Engineer: How does a binder grip a site where a greasy, proline-rich loop sits beside positively charged side chains? The target is a bacterial HTH hxlR-type domain-containing protein.

Target sequence: MSLSNKSTSCPITALTNLLIGPWTLYILWILRSKGPTRFGALKRQLEGISSKILTERLRMLEEAEVIYRLYEPTIPPQVTYGLTERAQDLIVVLDQLETVAHKWYAKEQKIEPLTKA

Starting 85-residue minibinder: GLLEGLYSAVDMPLTDEGLELWVEVLLERIPDTPDRMAEVEAVMDEWLRRYKEESDEEDAEEAEEFAARVIALFPERAAERAAAQ

Predicted complex (target, then binder):
């Protein structure tokens, strides 16, 4: 019989396990770019995601205190998600990822003849 | 009706927390009359109809189960609120 505590991996492994799941970085990028965002708006922007997967990812991020959830008592009730103060550390990382992405893929979109006179 | 001004039926996850919020909102907005349960069912039926228009079959089945859970939970929470006053 094995008795084990929930083992703690190294800090980088813990962070990567949180971030590497499907859709997770894109969810964070949307929240960084657009600010607080309703559940349905997230679902529409994440083409192909199921409600179950989106809910699971958001719960994981909420448990990690990276996002907050705000219920609004409209009919139907609405749920809005936003980045927490803890997530400020990740905003720097997301900014660098965006910089790299533009560096790598923007020149593919700028494939036009360049003529130097 | 009560769903006037609705942006999207899918703006809430179908979770236990969402279930409690639905019931809380219905308790606040639907008066305690003999027709109360009929009104609750009508609201959930209309919500479900809209949800199905915006979702695939798998999500629609989940929403059907969710609506049934809201309807089933409502009288329990209504009794608890009445007892707490």
């Amino acid at each position: 019989m094995s008795l084990s505590n929930k083992s703690t991996s190294c800090p980088i492994t813990a962070l990567t396990n949180l971030l590497i799941g499907p859709w997770t970085l894109y969810i964070l990028w949307i929240l960084r770019s657009k600010g607080p965002t309703r559940f349905g708006a997230l679902k529409r922007q994440l083409e192909g995601i199921s409600s179950k997967i989106l809910t699971e990812r958001l719960r994981m991020l909420e448990e990690a205190e990276v996002i907050y959830r705000l219920y609004e008592p409209t009919i139907p009730p609405q749920v809005t998600y936003g980045l927490t103060e803890r997530a400020q550390d990740l905003i720097v990382v997301l900014d660098q990822l965006e910089t790299v992405a533009h560096k790598w893929y923007a020149k593919e979109q700028k494939i036009e003849p360049l003529t130097k006179a | 009706g009560l769903l006037e001004g609705l942006y999207s039926a899918v703006d809430m996850p179908l979770t236990d927390e969402g279930l409690e919020l639905w019931v809380e909102v219905l308790l606040e907005r639907i008066p305690d009359t003999p027709d109360r349960m009929a009104e609750v069912e009508a609201v959930m039926d209309e919500w479900l109809r809209r949800y199905k228009e915006e979702s695939d079959e798998e999500d629609a089945e989940e929403a059907e189960e969710f609506a049934a859970r809201v309807i089933a939970l409502f009288p329990e929470r209504a009794a608890e609120r009445a007892a707490a006053q």

Analyst: The starting binder meets the target's Pro73-to-Pro77 loop with mostly nonpolar side chains, while its Asp11 and Asp59 pair with target Arg38 and Lys43. All structures and binding effects here are computed and await experimental testing.

Engineer: The opening round puts glutamate in place of Leu21, in the binder's first helix. What happens?

Analyst: Predicted binding is essentially unchanged. Like leucine, glutamate lies against target Tyr71 and Pro77, and it adds a salt bridge to Arg69. Binder Met12 loses contact with target Val79, which may offset that gain. The starting design remains the incumbent, the best so far and the base for new mutations.

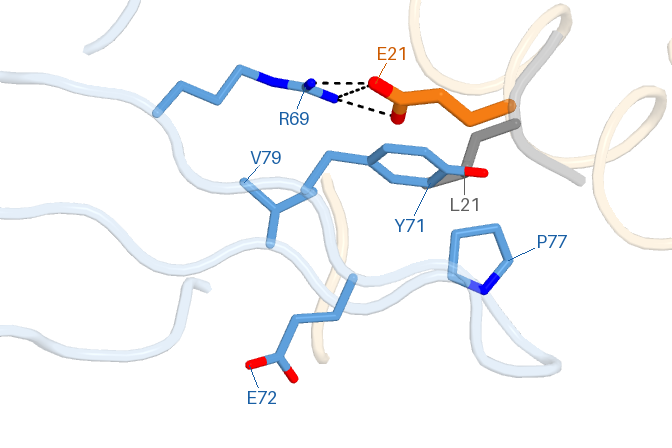
Glutamate in place of Leu21, with the old side chain gray, the new one orange, and target residues including Arg69, Tyr71 and Pro77 blue. Dashes in these pictures mark polar contacts in a single prediction; the text follows the consensus of the predictions, so the two can differ.

Engineer: Suppose that mutation comes with serine in place of Gly18, in the same helix, and aspartate in place of Thr15, in the preceding loop?

Analyst: The combination is predicted to be advantageous. Positions 15 and 18 previously only grazed the target. Now Asp15 rests on target Thr55, while Ser18 hydrogen-bonds to target Arg69 alongside the Glu21 salt bridge. Several polar partners may suit that arginine better than one, though no single mutation can take the credit. All three carry forward in the new incumbent.

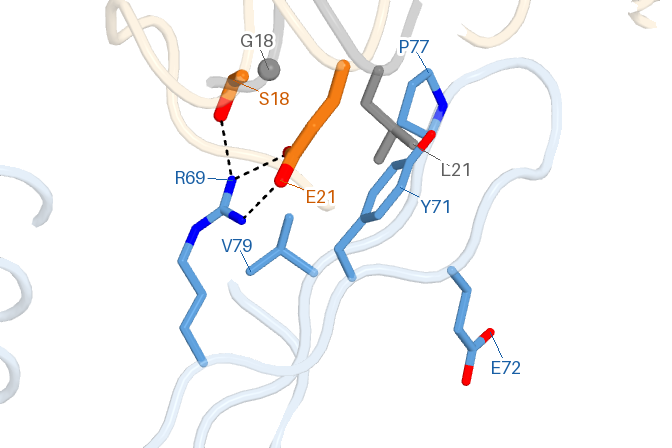
Glutamate in place of Leu21 and serine in place of Gly18, near target Arg69 and Tyr71.

Engineer: What about tryptophan in place of Leu2 and glutamine in place of Val10, both in the opening loop, plus tryptophan in place of Ser18?

Analyst: Predicted binding is sharply reduced. Trp2 still touches target Ile75, and Gln10 keeps the backbone bond to target Gly40 while adding a hydrogen bond to Lys43. Trp18 spreads over target Arg69, Tyr71 and Val79, but the serine hydrogen bond and Glu21 salt bridge disappear. Extra bulk may be a poor exchange for those polar contacts.

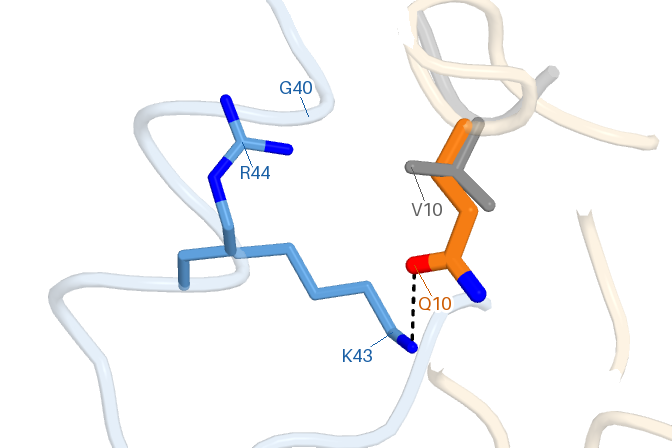
Glutamine in place of Val10, near target Gly40, Lys43 and Arg44.

Engineer: And isoleucine in place of Arg29, in the first helix?

Analyst: It is predicted to be tolerated, with no clear gain. Either side chain leans on target Ile75, suggesting that this contact needs carbon atoms more than charge. The incumbent keeps arginine.

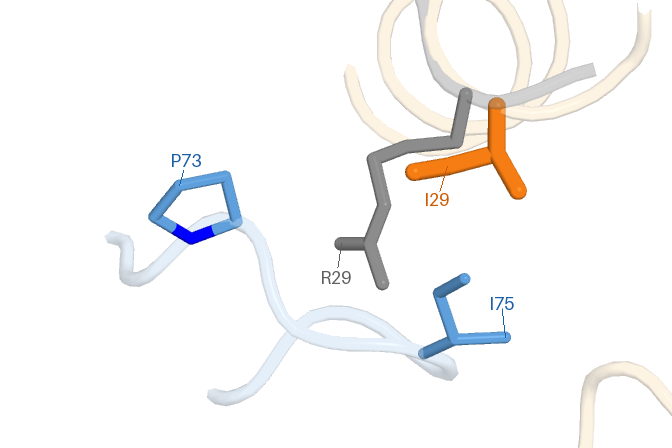
Isoleucine in place of Arg29, near target Pro73 and Ile75.

Engineer: Next is proline in place of loop residue Asp11, with glutamine in place of Asp59 and arginine in place of Glu62 in the third helix.

Analyst: This is computed to be strongly unfavorable, and no reliable complex emerges. In the incumbent, Asp11 pairs with target Arg38 and hydrogen-bonds to the backbones of Gly40 and Val79. Asp59 engages target Lys43 and Ser51, while Glu62 only skims Ser51 and Lys52. Removing acids near basic residues probably hurts, and proline also lacks a backbone hydrogen-bond donor.

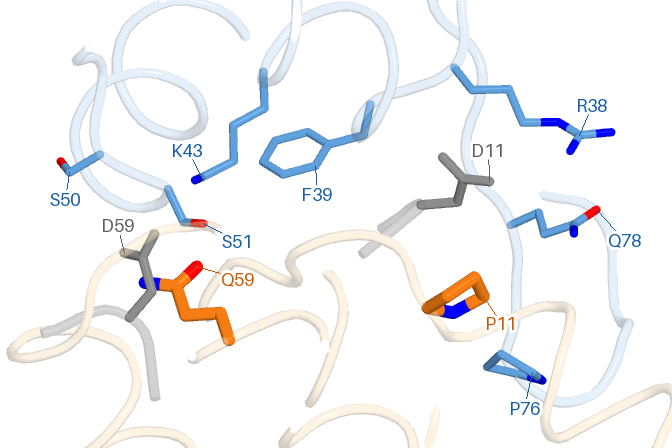
Proline in place of Asp11 and glutamine in place of Asp59, overlaid on the incumbent's pose near target Arg38, Lys43 and Ser51.

Engineer: How does serine in place of Val25, in the first helix, fare?

Analyst: The variant is far less likely to bind, by the model. Valine nestles among target Pro73, Ile75 and Pro77, whereas the serine variant has no dependable placement. A small hydroxyl-bearing side chain presumably covers that greasy patch poorly.

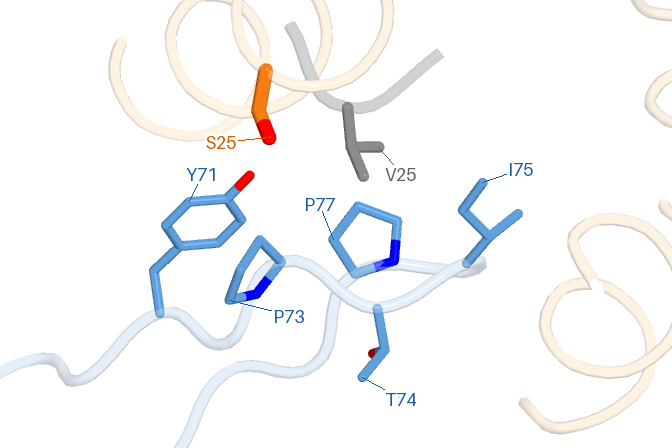
Serine in place of Val25, overlaid on the incumbent's pose near target Pro73, Ile75 and Pro77.

Engineer: Take alanine in place of loop residue Ser8, with lysine in place of Trp22 and asparagine in place of Glu24 in the first helix.

Analyst: Together they are predicted to impair binding severely. Ala8 gains contact with target Pro76, but neither Lys22 nor Asn24 holds a steady partner. Glu24 only brushed target Tyr71, whereas Trp22 covered Ile75, Pro76 and Pro77, so losing its ring is the likeliest cause, though this round cannot isolate it.

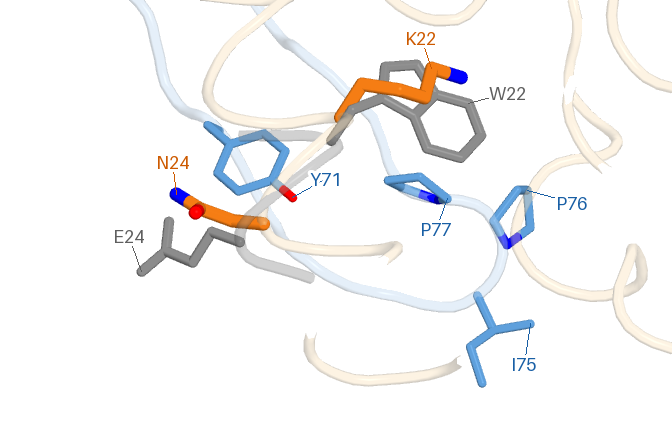
Lysine in place of Trp22 and asparagine in place of Glu24, near target Tyr71, Ile75, Pro76 and Pro77.

Engineer: What of methionine in place of Val10, tyrosine in place of Ser18 and threonine in place of Trp22?

Analyst: Predicted binding falls steeply, leaving the new contacts uncertain. Threonine may be too small to cover the target's prolines, and tyrosine too long to reproduce serine's bond to target Arg69.

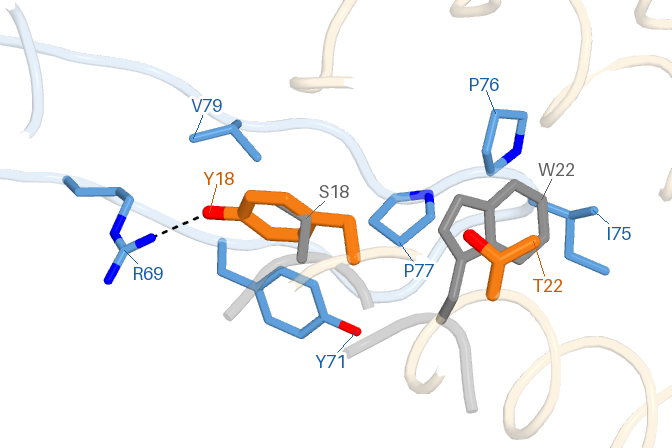
Tyrosine in place of Ser18 and threonine in place of Trp22, near target Arg69, Pro76 and Pro77.

Engineer: This round has arginine in place of Trp47, in the second helix, plus threonine in place of Asp59 and tyrosine in place of Glu62.

Analyst: The set is predicted to be highly damaging, with no convincing bound arrangement. It removes both the ring resting on target Pro76 and the charge paired with target Lys43. Either loss could matter, as could disturbing the binder's own fold.

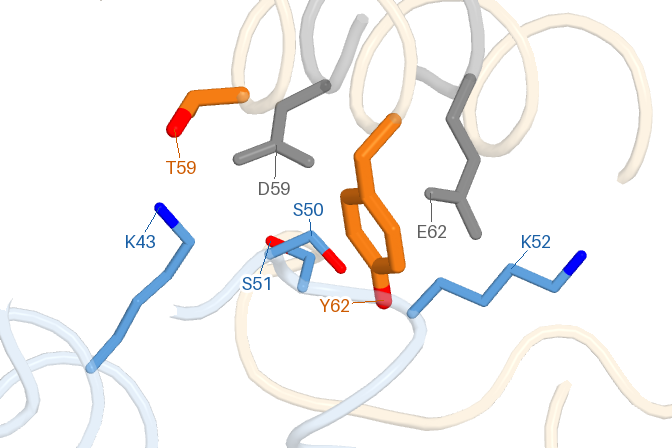
Threonine in place of Asp59 and tyrosine in place of Glu62, overlaid on the incumbent's pose near target Lys43, Ser51 and Lys52.

Engineer: And aspartate in place of Leu2 and glutamate in place of Met12, in the opening loop, with arginine in place of Glu24?

Analyst: By the model, binding becomes much less likely, and the binder's position is unresolved. Leu2 and Met12 had lain against target Ile75 and Pro77, respectively. Burying acids there would probably cost hydration with no opposite charge to compensate.

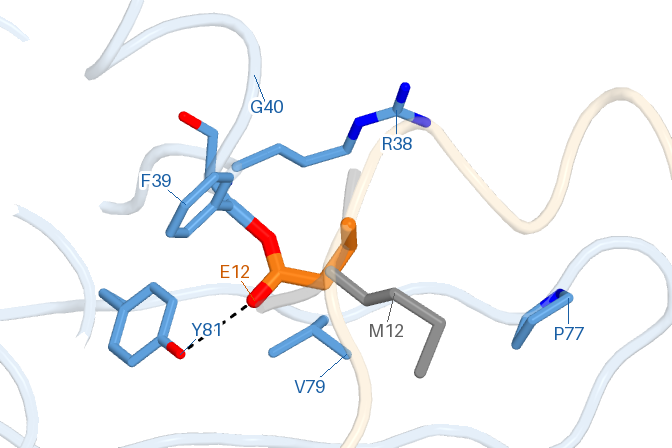
Glutamate in place of Met12, near target Pro77 and Val79.

Engineer: What follows from valine in place of Met12, alanine in place of Asp15 and arginine in place of Val25?

Analyst: Predicted binding is greatly reduced, without a trustworthy structure. The replaced residues touched the target's proline-rich loop and Thr55. Arginine may fit valine's nonpolar niche badly, consistent with the serine result, but the other mutations could contribute.

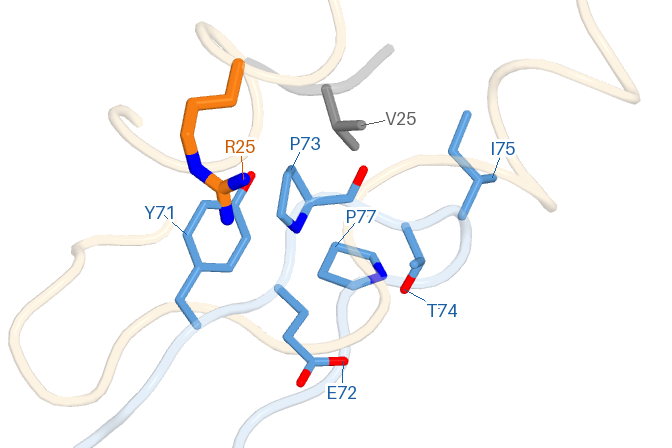
Arginine in place of Val25, overlaid on the incumbent's pose near target Pro73, Ile75 and Pro77.

Engineer: How about leucine in place of Pro13, in the opening loop?

Analyst: That is computed to be very unfavorable. Proline fits against target Phe39, Thr55 and Val79, and with leucine no credible docking remains. Both are nonpolar, so proline's compact shape or its restraint of the backbone probably matters.

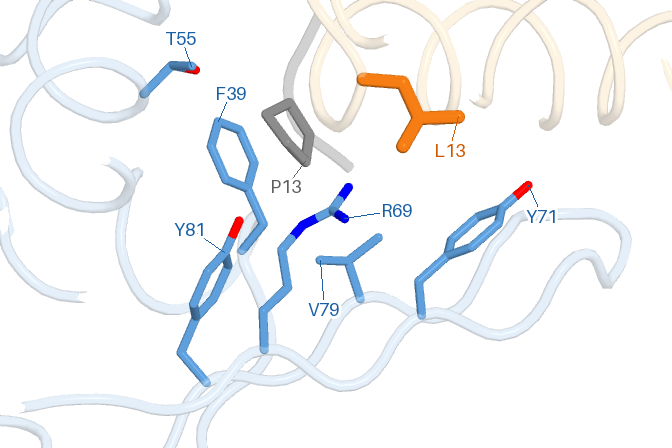
Leucine in place of Pro13, near target Phe39, Thr55 and Val79.

Engineer: Consider tyrosine in place of Pro13, tyrosine in place of Glu21 and valine in place of Arg29.

Analyst: These are predicted to impair binding heavily, and the new contacts cannot be read reliably. Losing the proline and the acid facing target Arg69 are plausible causes. Valine seems less suspect, since isoleucine is tolerated there in the model.

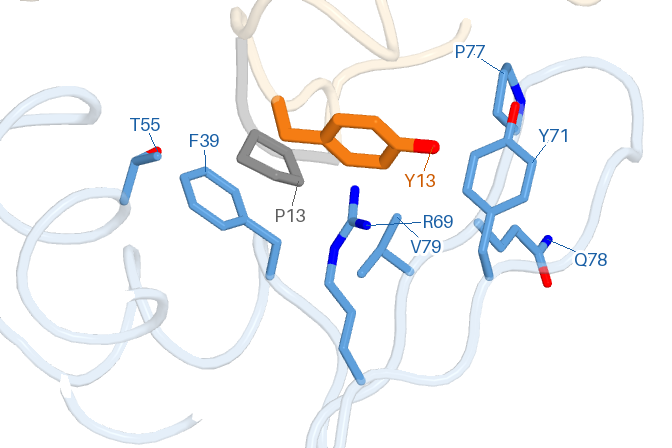
Tyrosine in place of Pro13, near target Phe39, Thr55 and Val79.

Engineer: What does phenylalanine in place of Trp22 do?

Analyst: Predicted binding is improved, and Phe22 joins the incumbent. The smaller ring keeps target Pro76 and Pro77 but gives up Ile75, and binder Tyr7 loses its contact with Pro76. Those losses don't explain the gain, although phenylalanine may sit more comfortably against the prolines.

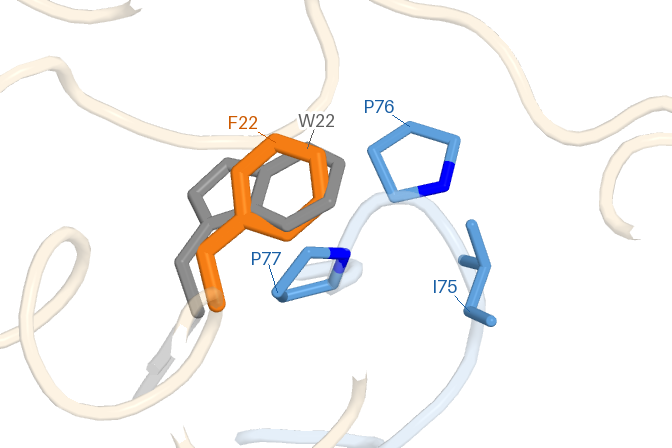
Phenylalanine in place of Trp22, near target Ile75, Pro76 and Pro77.

Engineer: And tyrosine in place of Glu21 on its own?

Analyst: The mutation is predicted to be very damaging. Tyrosine touches target Pro77, abandoning glutamate's contacts with Arg69 and Tyr71. The binder shifts, and its Val10 loses the backbone bond to target Gly40. New salt bridges, from binder Asp11 to target Arg44 and binder Asp15 to target Arg69, apparently cannot compensate. Since leucine and glutamate fare alike in the opening round, the ring's bulk may matter more than the missing charge.

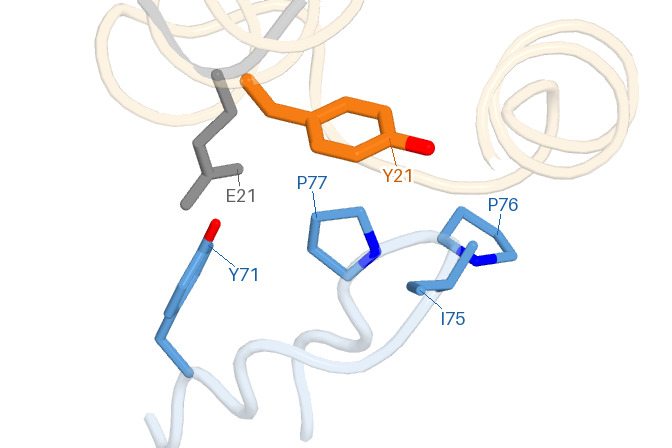
Tyrosine in place of Glu21, with the old binder overlaid on the new pose near target Tyr71 and Pro77.

Engineer: What happens with aspartate in place of Leu26, in the first helix?

Analyst: The design is much less likely to bind, by the model, and finds no well-defined position. Leucine contacts target Ile75, so a charge here probably disrupts nonpolar packing at the interface or within the binder.

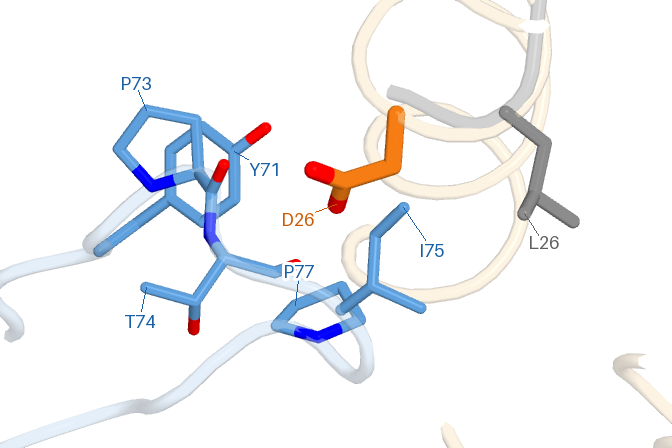
Aspartate in place of Leu26, overlaid on the incumbent's pose near target Ile75.

Engineer: Which design comes out best overall?

Analyst: The one with aspartate in place of Thr15, serine in place of Gly18, glutamate in place of Leu21 and phenylalanine in place of Trp22. Its predicted binding is far better than the starting design's, and its interface is modelled with confidence.

Final sequence: GLLEGLYSAVDMPLDDESLEEFVEVLLERIPDTPDRMAEVEAVMDEWLRRYKEESDEEDAEEAEEFAARVIALFPERAAERAAAQ

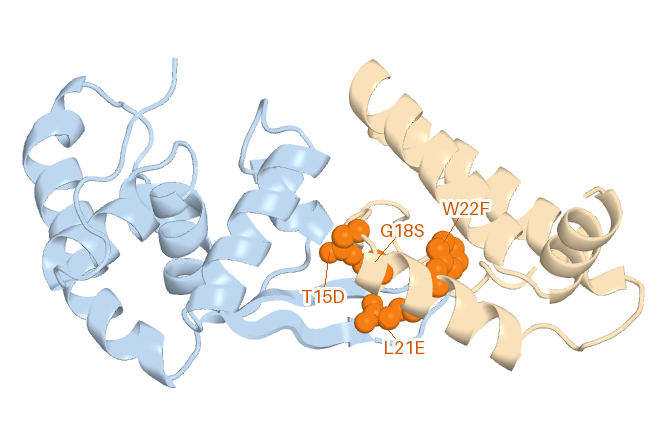
The whole final complex, with the target pale blue, the binder pale orange and side chains that differ from the start as orange spheres.

Engineer: So what does this target want from a binder?

Analyst: The predictions favor nonpolar cover for the target's proline-rich loop, from binder Phe22, Val25 and Leu26, and binder Pro13 against target Phe39, Thr55 and Val79. They also favor Ser18 and Glu21 around target Arg69, Asp15 at Thr55, and the acids Asp11 and Asp59 facing target Arg38 and Lys43, though that support comes mainly from combined mutations. Binder position 29 accepts arginine or isoleucine. The predictions argue against polar or charged replacements at 22, 25 and 26, large rings at 18 and 21, and giving up the proline at 13.